# Designing an antibody against pyridoxine/pyridoxamine 5'-phosphate oxidase

Target, pyridoxine/pyridoxamine 5'-phosphate oxidase from the Terrabacteria group: MLHVFYFTTNRSSMRVKQYINNTKACIYFCDKRFFRGVMLKGTMEVLQDNNSKEMIWQEGDTMYYSKGAIDPDYCVLKFTAESGRFYSNFKSEDLDC

Starting Fv (heavy chain HC and light chain LC, each numbered sequentially): VH: EVKLEESGGGLVQPGGSMKLSCATSGFILRLFEIDWVRQSPEKGLEWVAEIASKNFFYATYYAESVKGRFTISRDDSKRRVYLQMNTLRAEDTGIYYCTGNRWYYGFLLYWGQGTLVTVSA VL: DVVMTQTPLSLPVSLGNQASISCRSSQSLLDDDGNNELHWYLQKPGQSPKLLIYKASNRLSGVPDRFSGSGSGTDFTLKISRVEAEDLGVYFCSQTYLAPFTFGSGTKLEIK

Predicted starting complex, target first:
């Protein structure tokens, strides 16, 4: 089965505008606190409907989105991964999705 | 309402084993990193372990003092996180908290009420 | 590991007066995004710690504005402008700049 990832971000961000125009993506995210990182190749979809936004909404998100899940700048990204690489503590693994 | 509820603590002899459970509700567990933090009068608050969300492929991380003895695990379908503690020592005594964080927030946001673990002969 | 040094360990205060708690880290907590990964918690008697201030100066929703955090790098301060009885407990600073996450030893705020 494909690996599906969900992210929250600002609708106004430069990255959201880029994904609306081109769904093929290579994403990289890292957490320097644990020296861990992920690189993925796949397709990105910007979810704009209220049902998807409510499904992902977490109470702590009010720190960034004072109007809750209907905040116009609250945005959900759905990424369907095809392949990737995970590293942690200076070790890495290739991933096949 | 967000809720984390720890259970499974109690009295255990040195060298013994114990498994803690953390029941979660009011948030989508599969999106969260979960950390165990313990508290004792002698050492204060002490980070013990983290299990990552799917974003980091459920990788696990441990404090040096517990590495090799403790195993953190999760069952997202049951909304539970576990801490298996083996080869327990007196210095493992404390209140164990289950905590929720999201890696990009960068702090421990949700805390349970804790469960007491006492390691004594 | 990042060492967190918190002072004072005990802080008696009269109601209505200001309280000030210091936290120092053994290395800078300022990350590449310009955030100080230093957080303040209050543990009231019989309760677990609760987040008050995140990333040095940001109040969590619902935290009274009499609480303010300041500082950058290695030196941080929590101020309570007018202490109320409900503010009693132990205050902890915490860093999440680098695992293992570490905590100050706590400051017990008590009524004089």

All structures and binding outcomes here are computed predictions, untested by experiment.

## The rim and the patch around target R36

Design 1. Does HC I28V + LC L98F give the target a stronger partner than the baseline, our starting Fv?

Result: No, a weaker one is predicted. In the baseline, HC I28 rests against target I56 and Q58, and LC L98 against target R33 and F35. The variant cannot be placed reliably, so the cause is unclear.

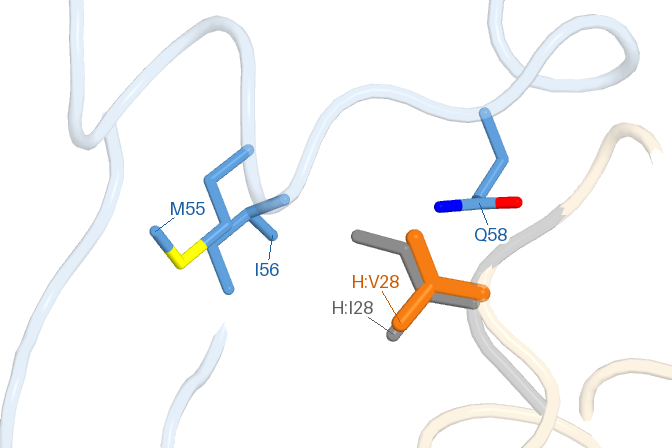
HC I28V, old side chain gray and new orange, with target M55, I56 and Q58 in blue. In every panel, a dashed line is a polar contact in that particular model; the text counts only contacts that most of the models share.

Design 2. What consequence does HC E50W have for binding?

Result: Predicted binding weakens. HC E50 touches target F34 and forms a salt bridge with target R36. No dependable pose emerges, but bulky, neutral tryptophan cannot keep that charge pairing, a likely reason for the loss.

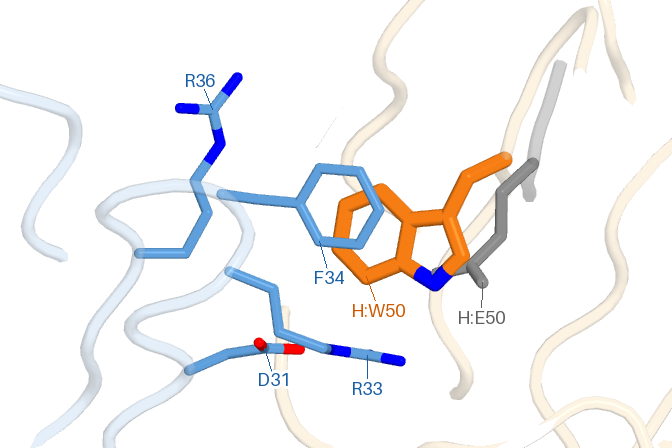
HC E50W beside target R33, F34 and R36.

Design 3. Does HC Y104W + LC L60Y bind more tightly than the baseline?

Result: Yes, more tightly in the model, and this becomes the baseline. HC 104 gives up a hydrogen bond to target T8 and only grazes target T8, D61 and Y64. LC 60 stays against target M63. Nearby, HC R102 gains a hydrogen bond to the target I56 backbone, and HC I28 leaves target Q58 for M55. The larger rings may help by resettling their neighbours.

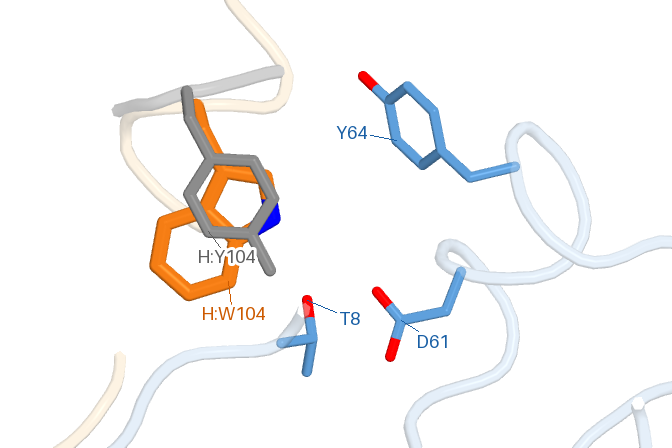
HC Y104W with target T8, D61 and Y64.

Design 4. Does HC E33D + LC T96S leave binding unchanged?

Result: No, predicted binding goes down. The shorter acid at HC 33 turns a glancing contact with target R36 into a salt bridge, while LC 96 still just brushes target R33. However, HC Y110 loses its hydrogen bond to the target G60 backbone, which may outweigh the gain.

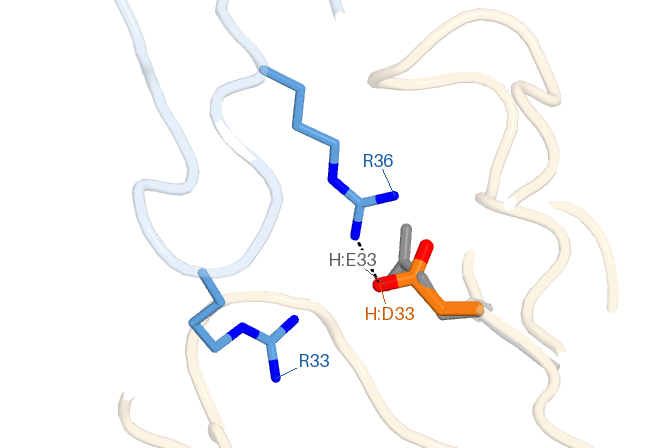
HC E33D near target R33 and R36.

Design 5. Is HC E33D + HC N101T + LC E37M worth pursuing?

Result: Yes, it is predicted to bind better, and all three substitutions join the baseline. HC D33 again pairs with target R36. Neither HC 101 nor LC 37 touches the target steadily, before or after. Since the same bridge appears in design 4, contacts alone do not explain the improvement.

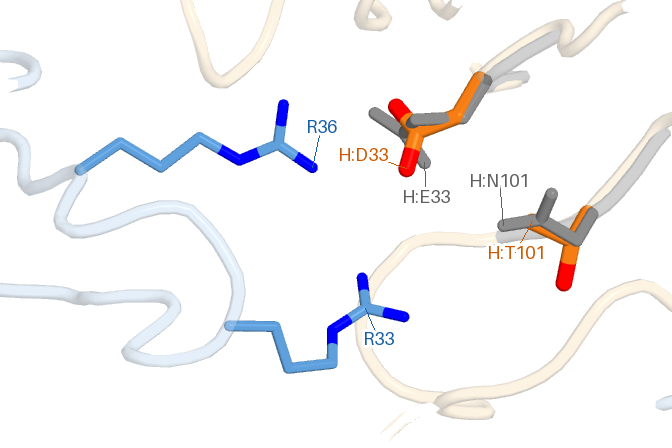
HC E33D + HC N101T with target R33 and R36.

## The loops around target Q58

Design 6. What is your verdict on HC F32L: a help, a hindrance, or neither?

Result: A help to predicted binding, and it enters the baseline. Leucine lies against target Q58, as phenylalanine does. HC W104 now settles against target F7 and Y64, and HC Y110 gains a hydrogen bond to target Q58. A smaller side chain that is still hydrophobic may let these neighbours fit more closely.

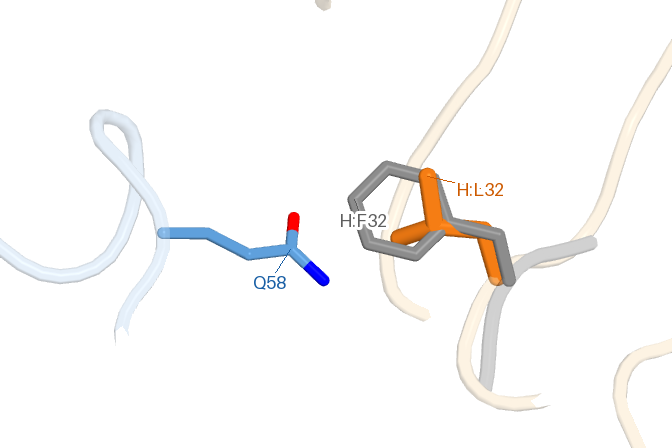
HC F32L beside target Q58.

Design 7. Could you check whether HC F27Q + HC N55H + HC G106H makes a stronger partner than the baseline?

Result: A far weaker one is predicted. In the baseline, HC N55 meets target F29, while HC F27 and HC G106 skim target Q58 and R33 respectively. The histidines may crowd the interface, but without a trustworthy pose this is conjecture.

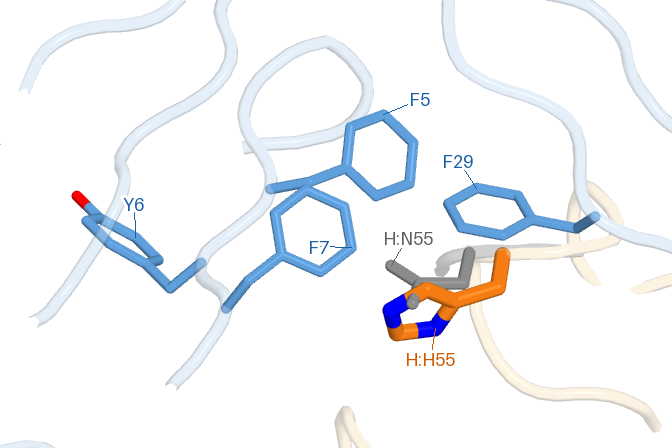
HC N55H with target F5, Y6, F7 and F29.

Design 8. What does HC R102Y do to binding?

Result: Computed binding becomes much weaker. HC R102 hydrogen-bonds to the target I56 backbone, leans on target Q58 and forms a salt bridge with target D61. The variant has no reliable placement. Tyrosine lacks arginine's charge and flexibility, which this site probably needs.

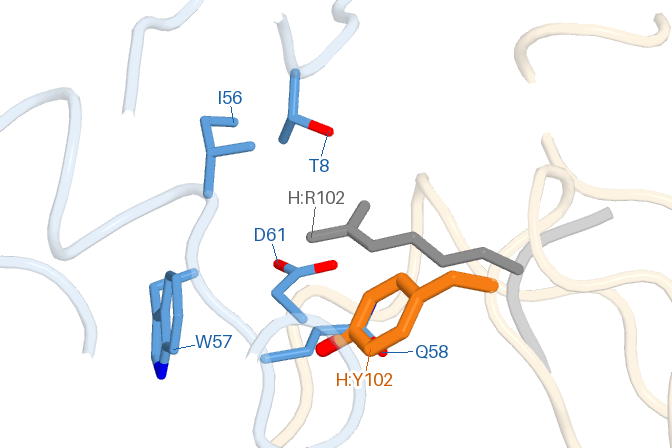
HC R102Y, laid onto the baseline pose, with target I56, Q58 and D61.

Design 9. Does HC D33N + HC Y110F + LC Y54F hold the target more tightly than the baseline does?

Result: No, far less tightly, by prediction. Neutral HC N33 loses the salt bridge to target R36. HC F110 rests on target Q58 and E59, but the hydrogen bonds to target Q58 and G60 are gone. LC 54 still meets target M63. Similar shapes apparently cannot replace the polar interactions, though no substitution is tested alone.

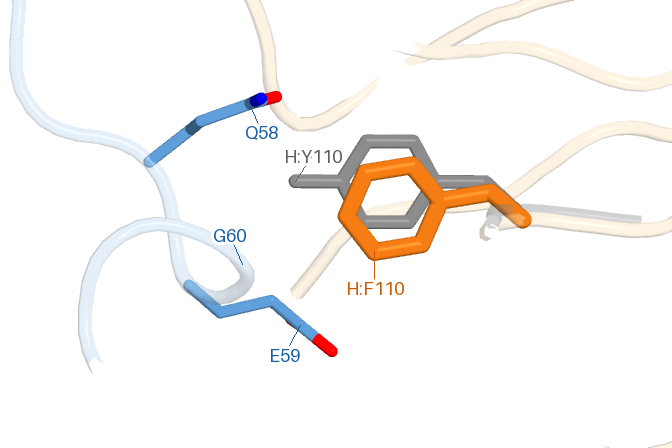
HC Y110F with target Q58, E59 and G60.

Design 10. Does binding stay the same with HC L32Y + LC Y60L?

Result: No, modelled binding falls sharply. HC Y32 adds a hydrogen bond to target Q58, but LC L60 hardly reaches target M63, and HC R102 loses its bond to the target I56 backbone. Restoring a ring at HC 32, removing one at LC 60, or both may undo the earlier fit.

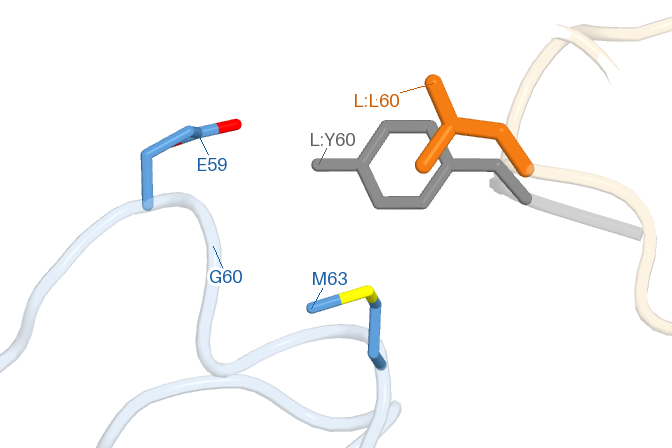
LC Y60L near target E59, G60 and M63.

## CDR-H3, CDR-H2 and their neighbours

Design 11. Is HC W104Y + HC Y105M worth taking further?

Result: No, it is expected to bind much worse. HC 104 trades packing against target F7 and Y64 for a hydrogen bond to target D61. HC Y105 nestles among target G60, D61, M63 and Y64, hydrogen-bonding to that aspartate's side chain and backbone, whereas methionine merely brushes target G60. The lost aromatic packing and bonds plausibly both contribute.

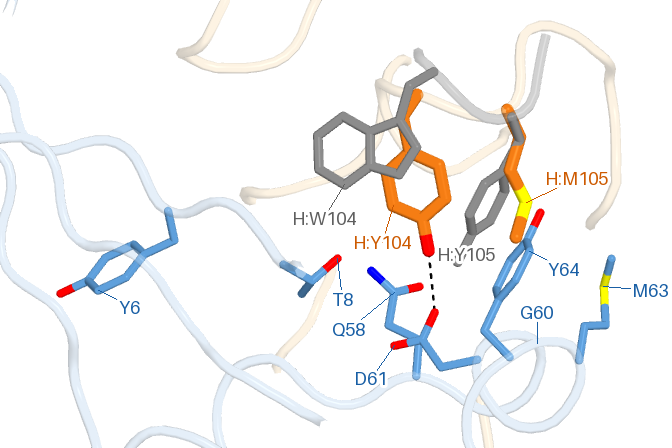
HC W104Y + HC Y105M with target G60, D61, M63 and Y64.

Design 12. Would you call HC I28D + HC F57Y a help, a hindrance, or neither?

Result: A major hindrance to predicted binding. HC I28 sits against target M55, and HC F57 against the largely hydrophobic target patch of H3, F5, V38, F86 and L95. Burying a charge or hydroxyl at these sites could be costly, although the variant's pose is too uncertain to tell.

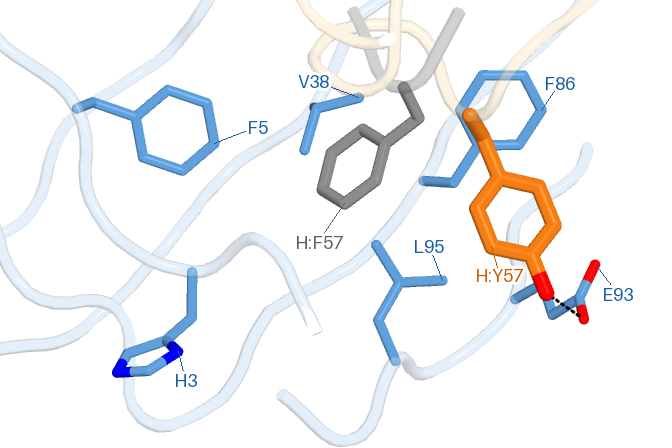
HC F57Y among target H3, F5, V38, F86 and L95.

Design 13. Does HC R102N + HC Y105I offer the target a stronger partner?

Result: No, the prediction is a far weaker one. Both original residues grip target D61. No convincing pose emerges, but asparagine lacks the charge and isoleucine the ring and hydroxyl, suggesting the same problems as in designs 8 and 11.

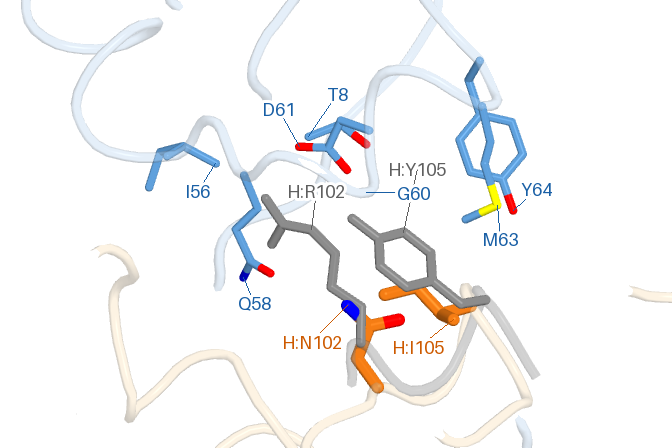
HC R102N + HC Y105I, laid onto the baseline pose, with target I56, Q58, D61 and Y64.

Design 14. How does HC L32S + HC Y110N affect binding?

Result: Predicted binding becomes weaker. Both shorter side chains scarcely reach target Q58, HC 110 loses its hydrogen bonds, and HC W104 loses its packing against target F7 and Y64. This region seems to need enough bulk to span the gap.

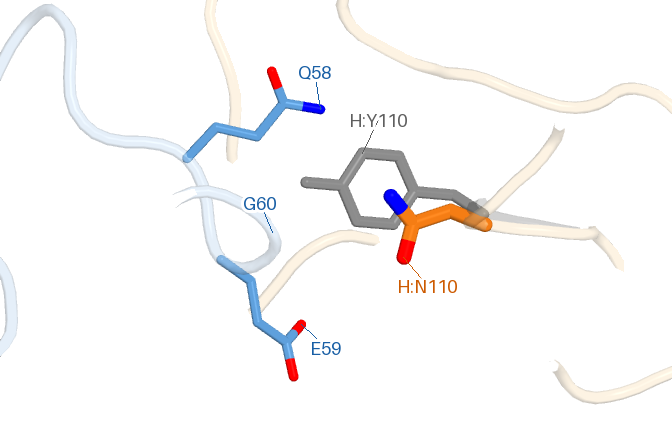
HC Y110N with target Q58, E59 and G60.

Design 15. Does HC A59K + HC Y105F + LC S61D bind more tightly than the baseline?

Result: No, much less tightly in the model. HC K59 gains a salt bridge to target E93, and LC D61 a hydrogen bond to target T62. HC F105 keeps its packing but loses the hydrogen bonds to target D61. Elsewhere, HC F57 parts from target F86, and HC Y61 loses its bond to target S88. The missing hydroxyl, crowding by lysine, or both may outweigh the new contacts.

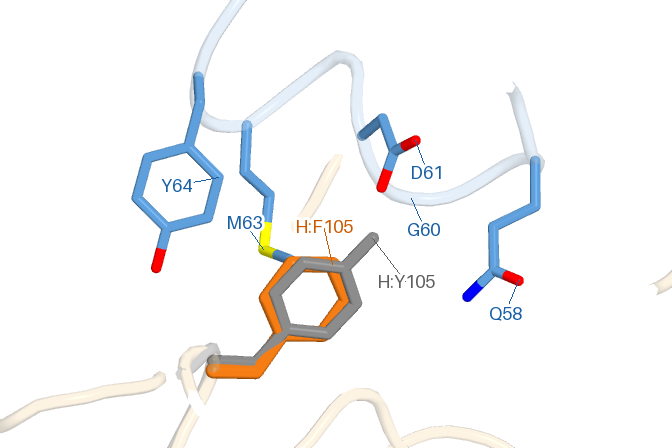
HC Y105F with target G60, D61, M63 and Y64.

## The whole interface

Design 6 is best overall, with a confidently modelled interface and far better predicted binding than the start. It carries HC F32L + HC E33D + HC N101T + HC Y104W + LC E37M + LC L60Y.

Its sequence: VH: EVKLEESGGGLVQPGGSMKLSCATSGFILRLLDIDWVRQSPEKGLEWVAEIASKNFFYATYYAESVKGRFTISRDDSKRRVYLQMNTLRAEDTGIYYCTGTRWWYGFLLYWGQGTLVTVSA VL: DVVMTQTPLSLPVSLGNQASISCRSSQSLLDDDGNNMLHWYLQKPGQSPKLLIYKASNRYSGVPDRFSGSGSGTDFTLKISRVEAEDLGVYFCSQTYLAPFTFGSGTKLEIK

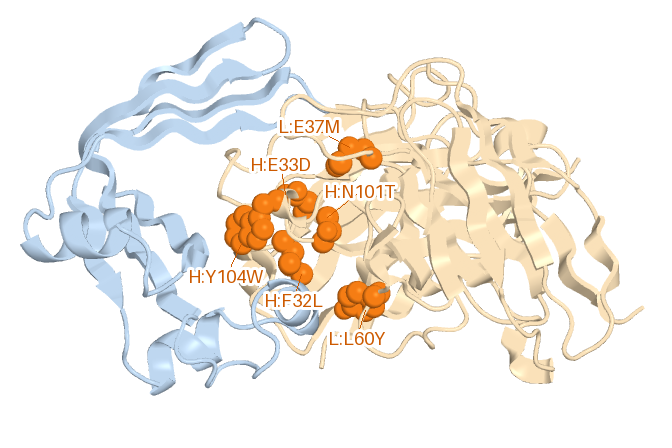
The final complex, target pale blue and binder pale orange, with substituted side chains as orange spheres.

The predictions favor complementary charges: HC R102 opposite target D61, and the acids HC D33 and E50 opposite target R36. They also favor tyrosines at HC 105 and 110, which hydrogen-bond to the target's Q58–D61 stretch, and a medium-sized hydrophobic residue at HC 32.

For packing, the favored model places HC F56 and F57 on the target strands around V38 and F86, HC W104 against target F7 and Y64, and LC Y60 on target M63. Only HC 32, 50 and 102 are tested singly, so the other preferences are less certain.

The predictions argue against neutralizing the paired charges, removing bonded hydroxyls, shrinking the CDR-H3 aromatics or adding polarity at hydrophobic contacts. They favor keeping this network intact over adding a new bond at its expense.